# Designing a minibinder for an RsiG-like protein

The target is an RsiG-like domain-containing protein from an Actinomycetes bacterium.

Target sequence: MPAPDGEAMTGVARFSRTRQVLEPAFLEGISDLSLEEVRRRRAMALAEREFLSFLRRLVQVRRDALTAESQRRATGSAPPPLLEELQRVLSQGPPRARVRGEAVRVVLPAEDVEEAERRADEMVGRLIVDDPRALEDEHLAEAIEVLARGEREVSGDRSAVMRVHDSLQDELKHRYREDPSRALS

Starting binder sequence: MSPDERRYRDLVKANLEARRKLGPEDQDIIDILREIILSVLGEMRAKGYHGTADALQRELDAQ

A model of the two together, with the target as the first chain:
Amino acid sequence: MPAPDGEAMTGVARFSRTRQVLEPAFLEGISDLSLEEVRRRRAMALAEREFLSFLRRLVQVRRDALTAESQRRATGSAPPPLLEELQRVLSQGPPRARVRGEAVRVVLPAEDVEEAERRADEMVGRLIVDDPRALEDEHLAEAIEVLARGEREVSGDRSAVMRVHDSLQDELKHRYREDPSRALS
Amino acid sequence: MSPDERRYRDLVKANLEARRKLGPEDQDIIDILREIILSVLGEMRAKGYHGTADALQRELDAQ
């Protein structure tokens, strides 16, 4: 039954990481934690935030594509390029942008990209299609609603993880302001 | 210069010194130290220490 070293426990590991980061105990006693442990927990929260950001983008792109098809059926207009957008997001992999003067972003590991895709697929379940045109009207509407709920849930989790990250970052700032040499250890 | 203004200046200089010693592998920490410096500079300006804050801002920008 040996799960590998915390990776490859598909679904369970990702669900556990989100739950772990959001538990109140994650931040309890923060002032008593070693500097190394504060850094480690901040890195974990950052990774989870970036994972949820990518997942949210996948869900948004899928929802937009289905909504565009629904609008096309109502009006007869040509489909917008949102289907190409989904393929572009998936082909790009994890976000990787340098933003001058802003915080360092985390590069998303391949396993997190795969997990995000898997969770997005699970949201729609049997309504998964490569082409929204293949869905009957009732199923198209259902898929849109499922993705809307999923997007709200992911956005809520991301916001909560962001607050956890910010608390850990504030603790680091406090410690470095007290003694800047701590940034060098 | 007042003792209060000197304490602020010395705090910013200590953060600039620590920041200067870090390499690219520590960009995360470099960015945190920048946030600290900017926060302290804002406090200095709120207290009227504009000349000192401007000089320190130029040191930060030079890094």

All structures here are models, so every effect on binding is a prediction rather than a measurement.

## Leu11→Phe + Leu22→Gln + Val40→Ile

In the starting binder, our first parent, Leu11 rests against target Arg177, Val40 grazes it, and loop residue Leu22 meets target Leu184. What happens when all three change?

Prediction: Computed binding goes down sharply, and the design has no reliable docking arrangement. Extra bulk near Arg177 or a polar group beside Leu184 could be responsible.

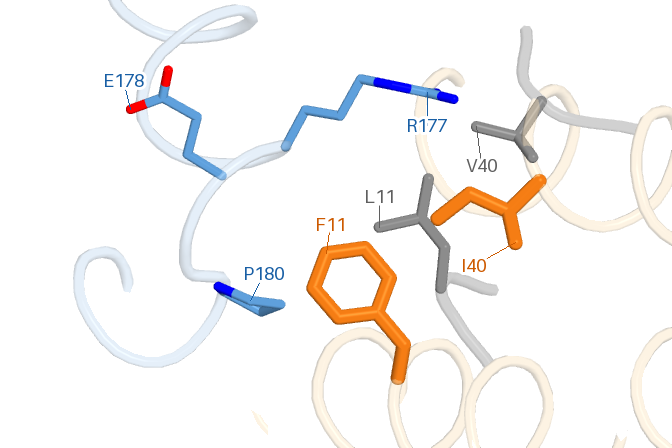
Leu11→Phe and Val40→Ile near target Arg177 and Pro180, with old side chains gray, new ones orange and target residues blue. Each close-up shows one of several predicted models, with close polar atoms joined by dashes; a bond that most other predictions lack is treated as absent in the text.

## Gln27→Ile + Asp31→Asn

On the binder's second helix, Gln27 touches target Val104, while Asp31 has no steady partner. How does this pair fare?

Prediction: The mutations are predicted to be harmless. Neither new residue holds a contact, suggesting that the Val104 interaction is dispensable. The parent stays.

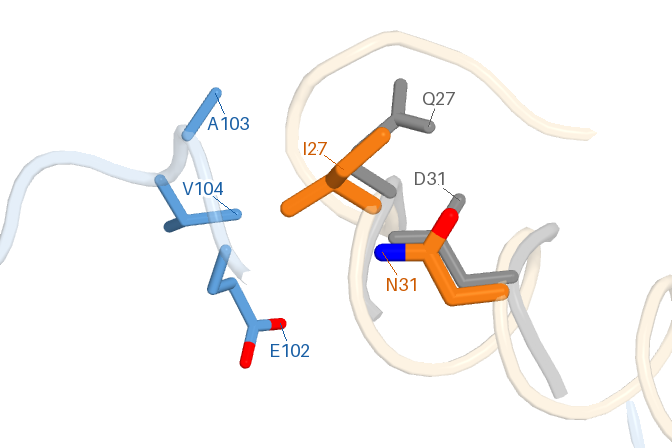
Gln27→Ile and Asp31→Asn with target Glu102, Ala103 and Val104.

## Lys21→His + Ile32→Tyr + Arg34→Thr

Binder Lys21 leans on target Leu184, Ile32 nestles among target Gln169, Lys173 and Tyr176, and Arg34 has no lasting contact. What does replacing them do?

Prediction: The design badly underperforms in silico, with no convincing complex. Tyrosine may be too large for the space around position 32, though the other mutations could contribute.

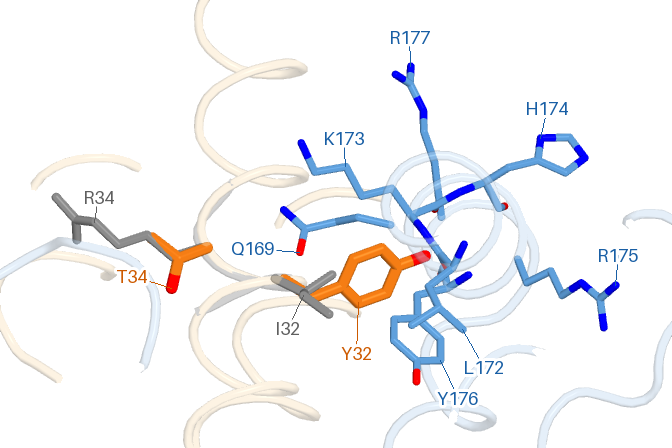
Ile32→Tyr and Arg34→Thr laid onto the parent's pose, near target Gln169, Lys173 and Tyr176.

## Gln27→Leu + Leu33→Ser + Glu43→Lys

Binder Gln27 meets target Val104, Leu33 lies against target Tyr176 and Ala183, and Glu43 forms a salt bridge with target Arg177. How does the interface respond?

Prediction: Predicted affinity falls steeply, and the binder's placement becomes uncertain. Serine gives up hydrophobic surface and lysine puts a positive charge near arginine; either could explain the loss.

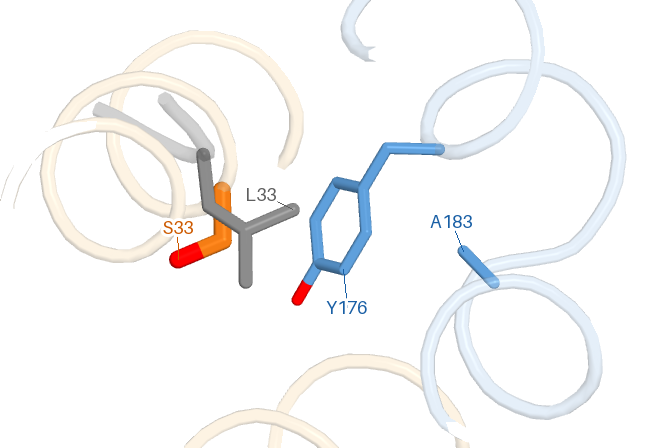
Leu33→Ser with target Tyr176 and Ala183.

## Leu11→Ala + Ala14→Val + Val40→Met

Binder Leu11 and, faintly, Val40 touch target Arg177, while Ala14 sits against target Pro180. What comes of redistributing their bulk?

Prediction: This is expected to reduce affinity greatly, and no dependable complex emerges. Leucine's fit against Arg177 may be missed, but the larger residues at 14 and 40 cloud the cause.

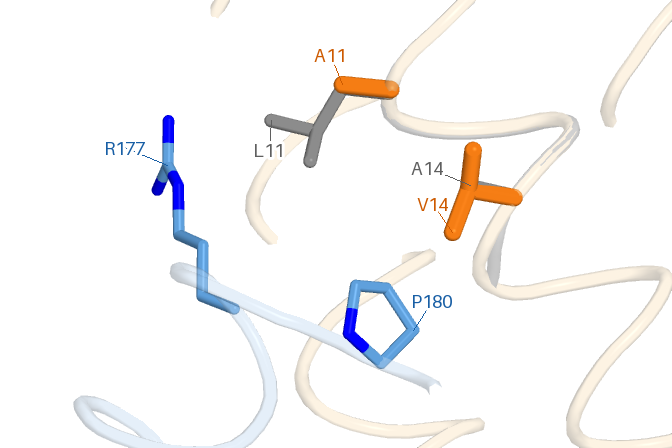
Ala14→Val and Leu11→Ala laid onto the parent's pose, beside target Arg177 and Pro180.

## Asp28→His + Asp31→Ser

Binder Asp28 makes a salt bridge with target Arg42, while Asp31 has no regular partner. What follows from removing both negative charges?

Prediction: Computed binding hardly moves, so the parent is kept. His28 rests against Arg42, Ser31 stays free, and binder Ile32 picks up target Leu172. The salt bridge appears replaceable.

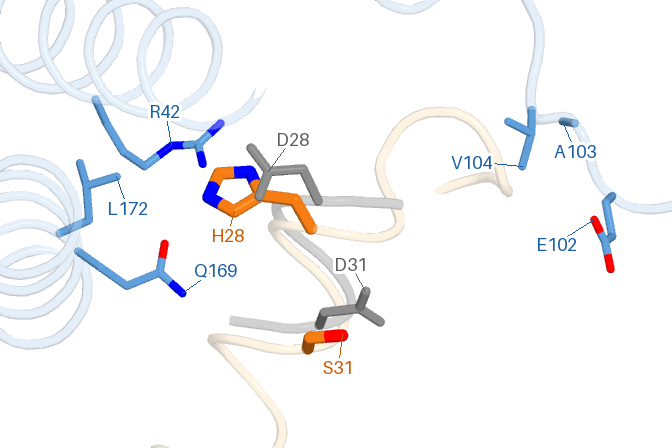
Asp28→His and Asp31→Ser with target Arg42, Gln169 and Leu172.

## Leu11→Met + Glu35→Tyr

Binder Leu11 contacts target Arg177. Glu35 hydrogen-bonds to target Gln169 and lies along target Lys173, forming a salt bridge. How do methionine and tyrosine compare?

Prediction: The pair is predicted to be very harmful, leaving no trustworthy binding mode. Tyrosine cannot replace glutamate's charge, a plausible cause, although Met11 may share the blame.

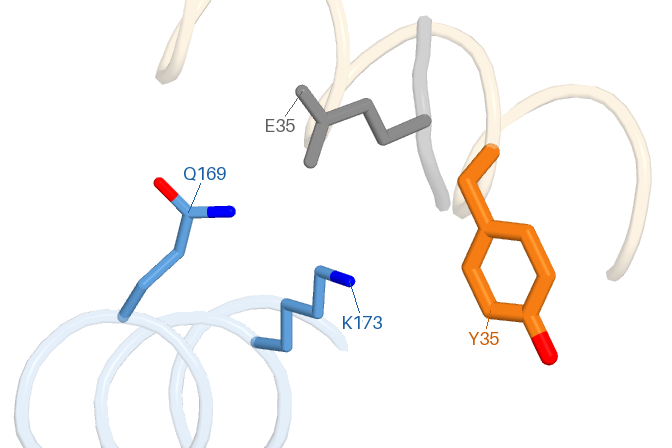
Glu35→Tyr with target Gln169 and Lys173.

## Leu11→His + Lys21→Glu + Asp31→Gln

Binder Leu11 and Lys21 touch target Arg177 and Leu184 respectively, while Asp31 holds no contact. What is the effect of this trio?

Prediction: Predicted affinity drops a long way, and the binder finds no settled position. All four Leu11 replacements have now fared poorly, hinting that leucine's shape matters, though none came alone.

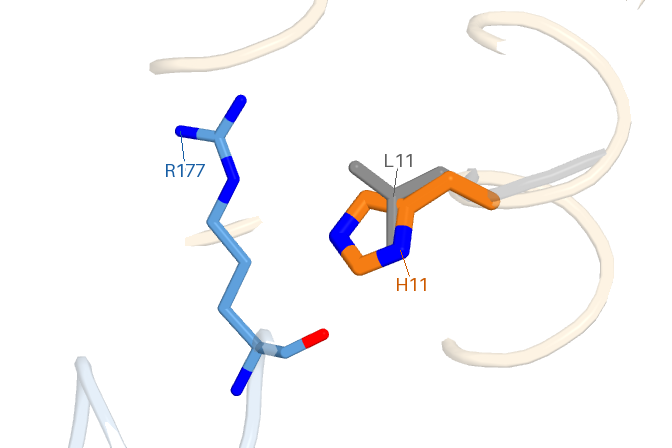
Leu11→His laid onto the parent's pose, beside target Arg177.

## Ile29→Thr + Ile36→Val

On the binder's second helix, Ile29 touches target Ala183, and Ile36 spans target Lys173, Tyr176 and Arg177. What do two smaller side chains do?

Prediction: The design far outperforms the parent in silico and replaces it. Thr29 keeps Ala183 and adds Tyr176, while Val36 lets go of Tyr176 but holds Lys173 and Arg177. The helix may sit more comfortably against the aromatic ring, though neither mutation can be credited alone.

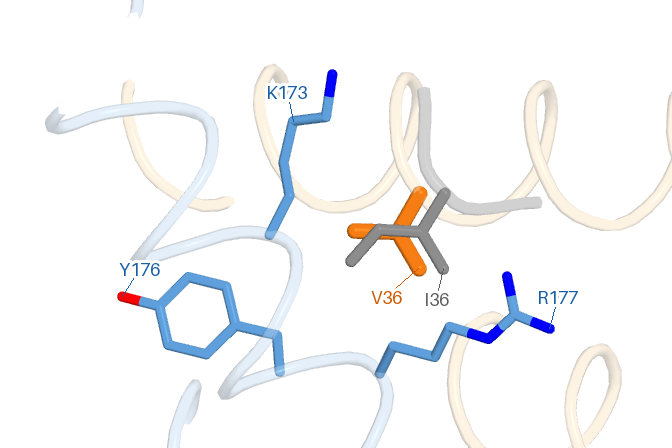
Ile36→Val with target Lys173, Tyr176 and Arg177.

## Asn15→Leu + Thr52→Val + Asp54→Glu

Binder Asn15 lies against target Pro180, while Thr52 and Asp54, on the third helix, make no steady target contact. Where does this combination lead?

Prediction: Computed binding goes up, and this design becomes the parent. Leu15 keeps the Pro180 contact, which binder Leu11 gains and Ala18 loses. Leucine plausibly suits the nonpolar proline ring better than asparagine, but Val52 and Glu54, still without partners, could act indirectly.

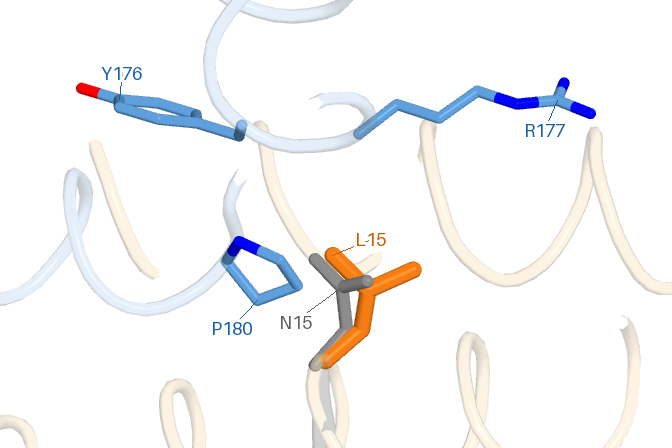
Asn15→Leu with target Tyr176, Arg177 and Pro180.

## Lys21→Arg + Gln27→Glu + Asp31→Glu

Binder Lys21 rests on target Leu184, and in this parent neither Gln27 nor Asp31 has a stable partner. Do these swaps matter?

Prediction: Predicted affinity holds level, and the parent stays. Arg21 still meets Leu184, probably because arginine also has a long hydrocarbon stem. Neither glutamate engages the target.

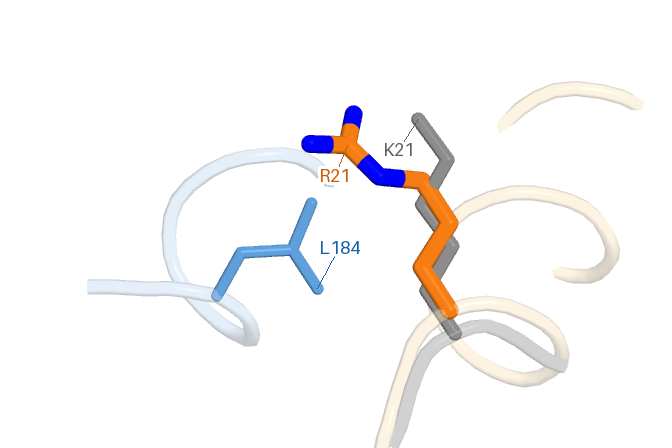
Lys21→Arg with target Leu184.

## Leu15→Lys + Thr29→His

Binder Leu15 covers target Pro180, and Thr29 touches target Tyr176 and Ala183. How do lysine and histidine fare here?

Prediction: A large reduction in affinity is expected, with no credible docked structure. Lysine brings charge to a nonpolar contact, and histidine's ring may crowd Tyr176; the two effects cannot be separated.

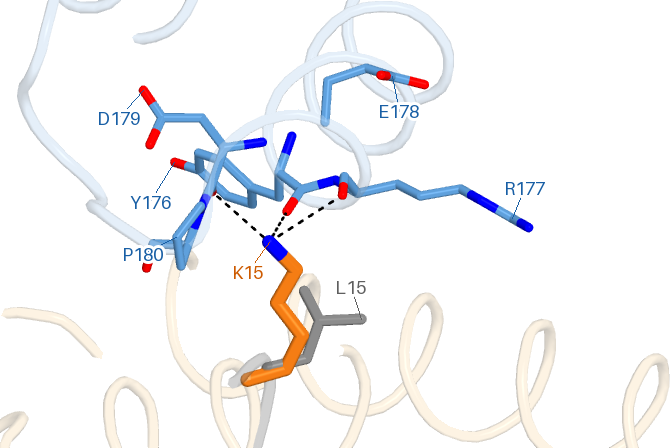
Leu15→Lys with target Tyr176, Arg177 and Pro180.

## Tyr8→Phe + Leu22→Ile + Asp28→Thr

Binder Tyr8 brushes target Arg177, Leu22 contacts target Leu184, and Asp28 pairs with target Arg42. What changes with these three?

Prediction: The design matches the parent in silico and is not adopted. Phe8 still skims Arg177, Ile22 reaches both Ala183 and Leu184, and Thr28 only grazes Arg42. Binder Ala18 regains target Pro180 while Thr29 loses target Tyr176. Again, the Arg42 salt bridge seems optional.

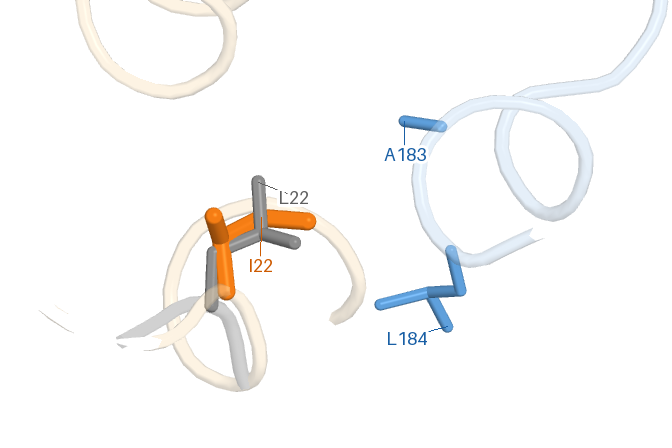
Leu22→Ile with target Ala183 and Leu184.

## Asp26→Asn + Gln27→Glu + Tyr49→Phe

Binder Gln27 and loop residues Asp26 and Tyr49 have no persistent target contacts. Does altering them register?

Prediction: Computed binding is essentially unchanged, and the parent remains. The replacements find no partners either, which probably explains why.

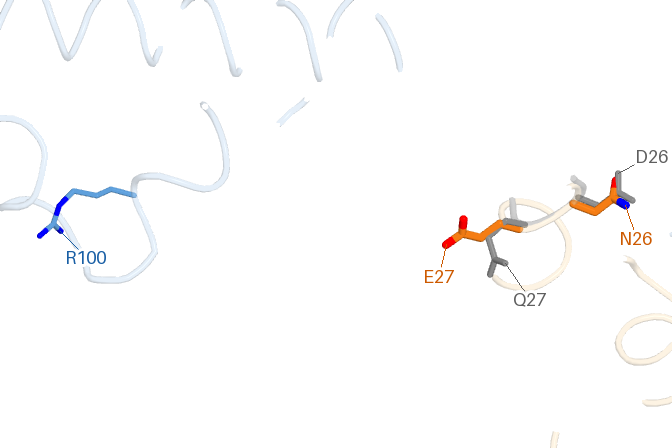
Gln27→Glu and Asp26→Asn with target Arg100.

## Pro24→Arg + Val36→Leu

Binder Pro24 sits in a loop without a steady partner, while Val36 meets target Lys173 and Arg177. What do longer side chains bring?

Prediction: The pair is predicted to be harmless but is not carried forward. Arg24 stays unengaged; Leu36 keeps both contacts and adds Tyr176, while binder Val40 loses touch with Arg177. Since leucine fits, smaller size at 36 seems unlikely to explain the earlier gain by itself.

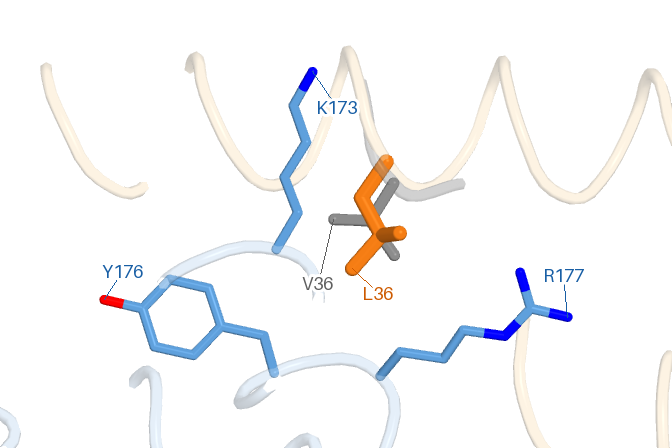
Val36→Leu with target Lys173, Tyr176 and Arg177.

## Tyr8→Met + Ala14→Thr + Gln27→Asn

Binder Tyr8 lightly touches target Arg177, Ala14 abuts target Pro180, and Gln27 is unpartnered. How does this set compare?

Prediction: Affinity is expected to stay about the same, so the parent stands. Met8 and Asn27 hold no contacts, while Thr14 maintains the one with Pro180. Position 14 apparently has room for a small branched residue.

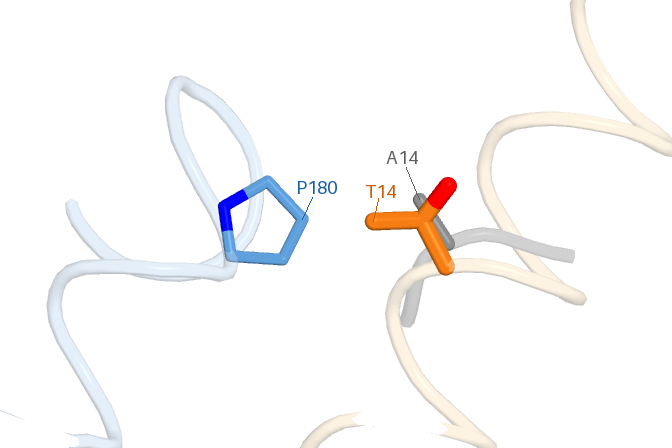
Ala14→Thr with target Pro180.

## Asp26→Asn + Glu54→Asp

Neither binder residue engages the target steadily. What happens when position 26 loses its charge and 54 returns to aspartate?

Prediction: Predicted affinity barely shifts, no contacts appear, and the parent is retained. This suggests that Glu54 contributed little to the gain it accompanied.

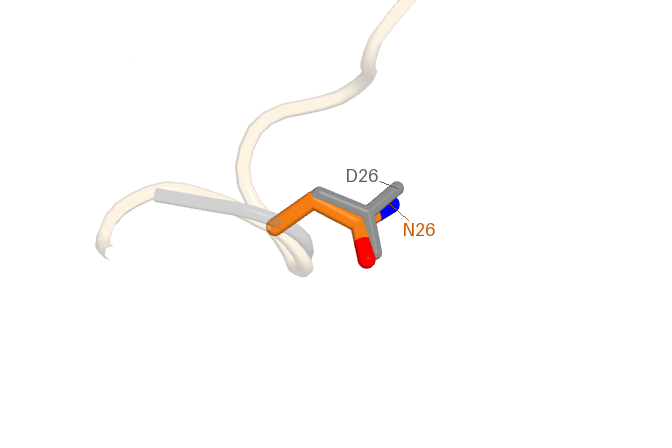
Asp26→Asn, with no target residue close enough to be drawn.

## Arg9→Tyr + Asp26→Asn + Gln27→Glu

Binder Arg9, on the first helix, lacks a lasting target contact, as do Asp26 and Gln27. What does this combination do?

Prediction: It performs on a par with the parent in silico and is set aside. Glu27 touches target Arg100, while Tyr9 and Asn26 remain free. Earlier Glu27 designs lacked that contact, so it may be marginal.

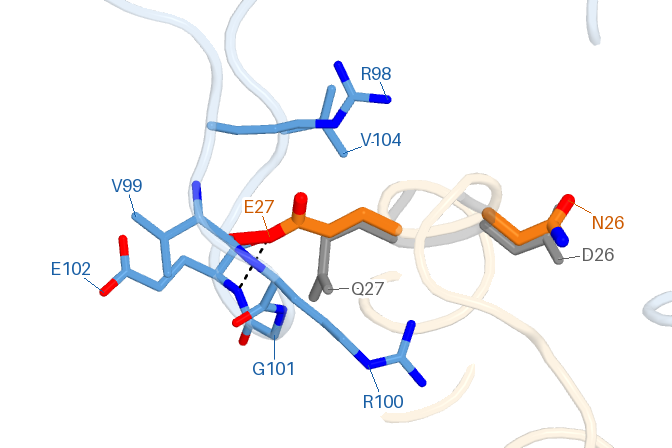
Gln27→Glu and Asp26→Asn with target Arg98, Arg100 and Val104.

## The final design

The best design carries Ile29→Thr + Ile36→Val + Asn15→Leu + Thr52→Val + Asp54→Glu. It far outperforms the starting binder in silico, and its interface is modeled with confidence.

Final binder sequence: MSPDERRYRDLVKALLEARRKLGPEDQDTIDILREVILSVLGEMRAKGYHGVAEALQRELDAQ

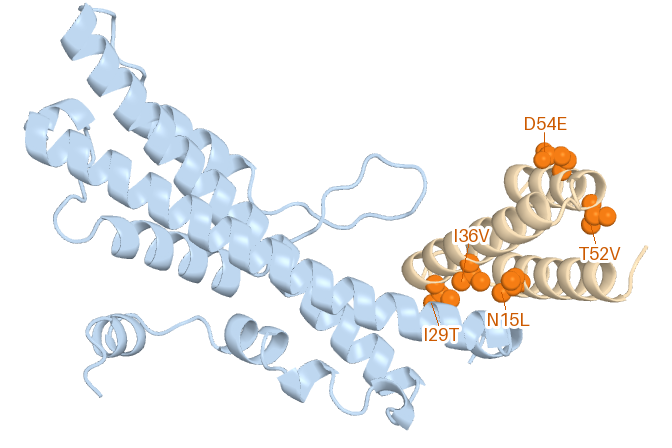
The final complex, with the target pale blue, the binder pale orange and side chains that differ from the start as orange spheres.

## What this target wants from a binder

The predictions favor mostly nonpolar side chains along the target's helical surface from Gln169 to Leu184. Binder Leu11, Leu15 and a small residue at 14 surround target Pro180. Ala18, a long-stemmed lysine or arginine at 21, and leucine or isoleucine at 22 cover target Leu184.

On the binder's second helix, they favor compact Thr29 with hydrophobic Ile32 and Leu33 around target Tyr176, valine or leucine at 36, and Val40 beside target Arg177. Glutamates at 35 and 43 complement target Lys173 and Arg177. The charge at 28 looks optional, and positions 8, 26, 27 and 31 appear permissive.

The models argue against replacing Leu11, putting rings at 29 or 32, adding charge at 15, making 22 or 33 polar, or removing the negative charge at 35 or 43. Each warning comes from mutations made in combination, so the individual culprits remain inferences.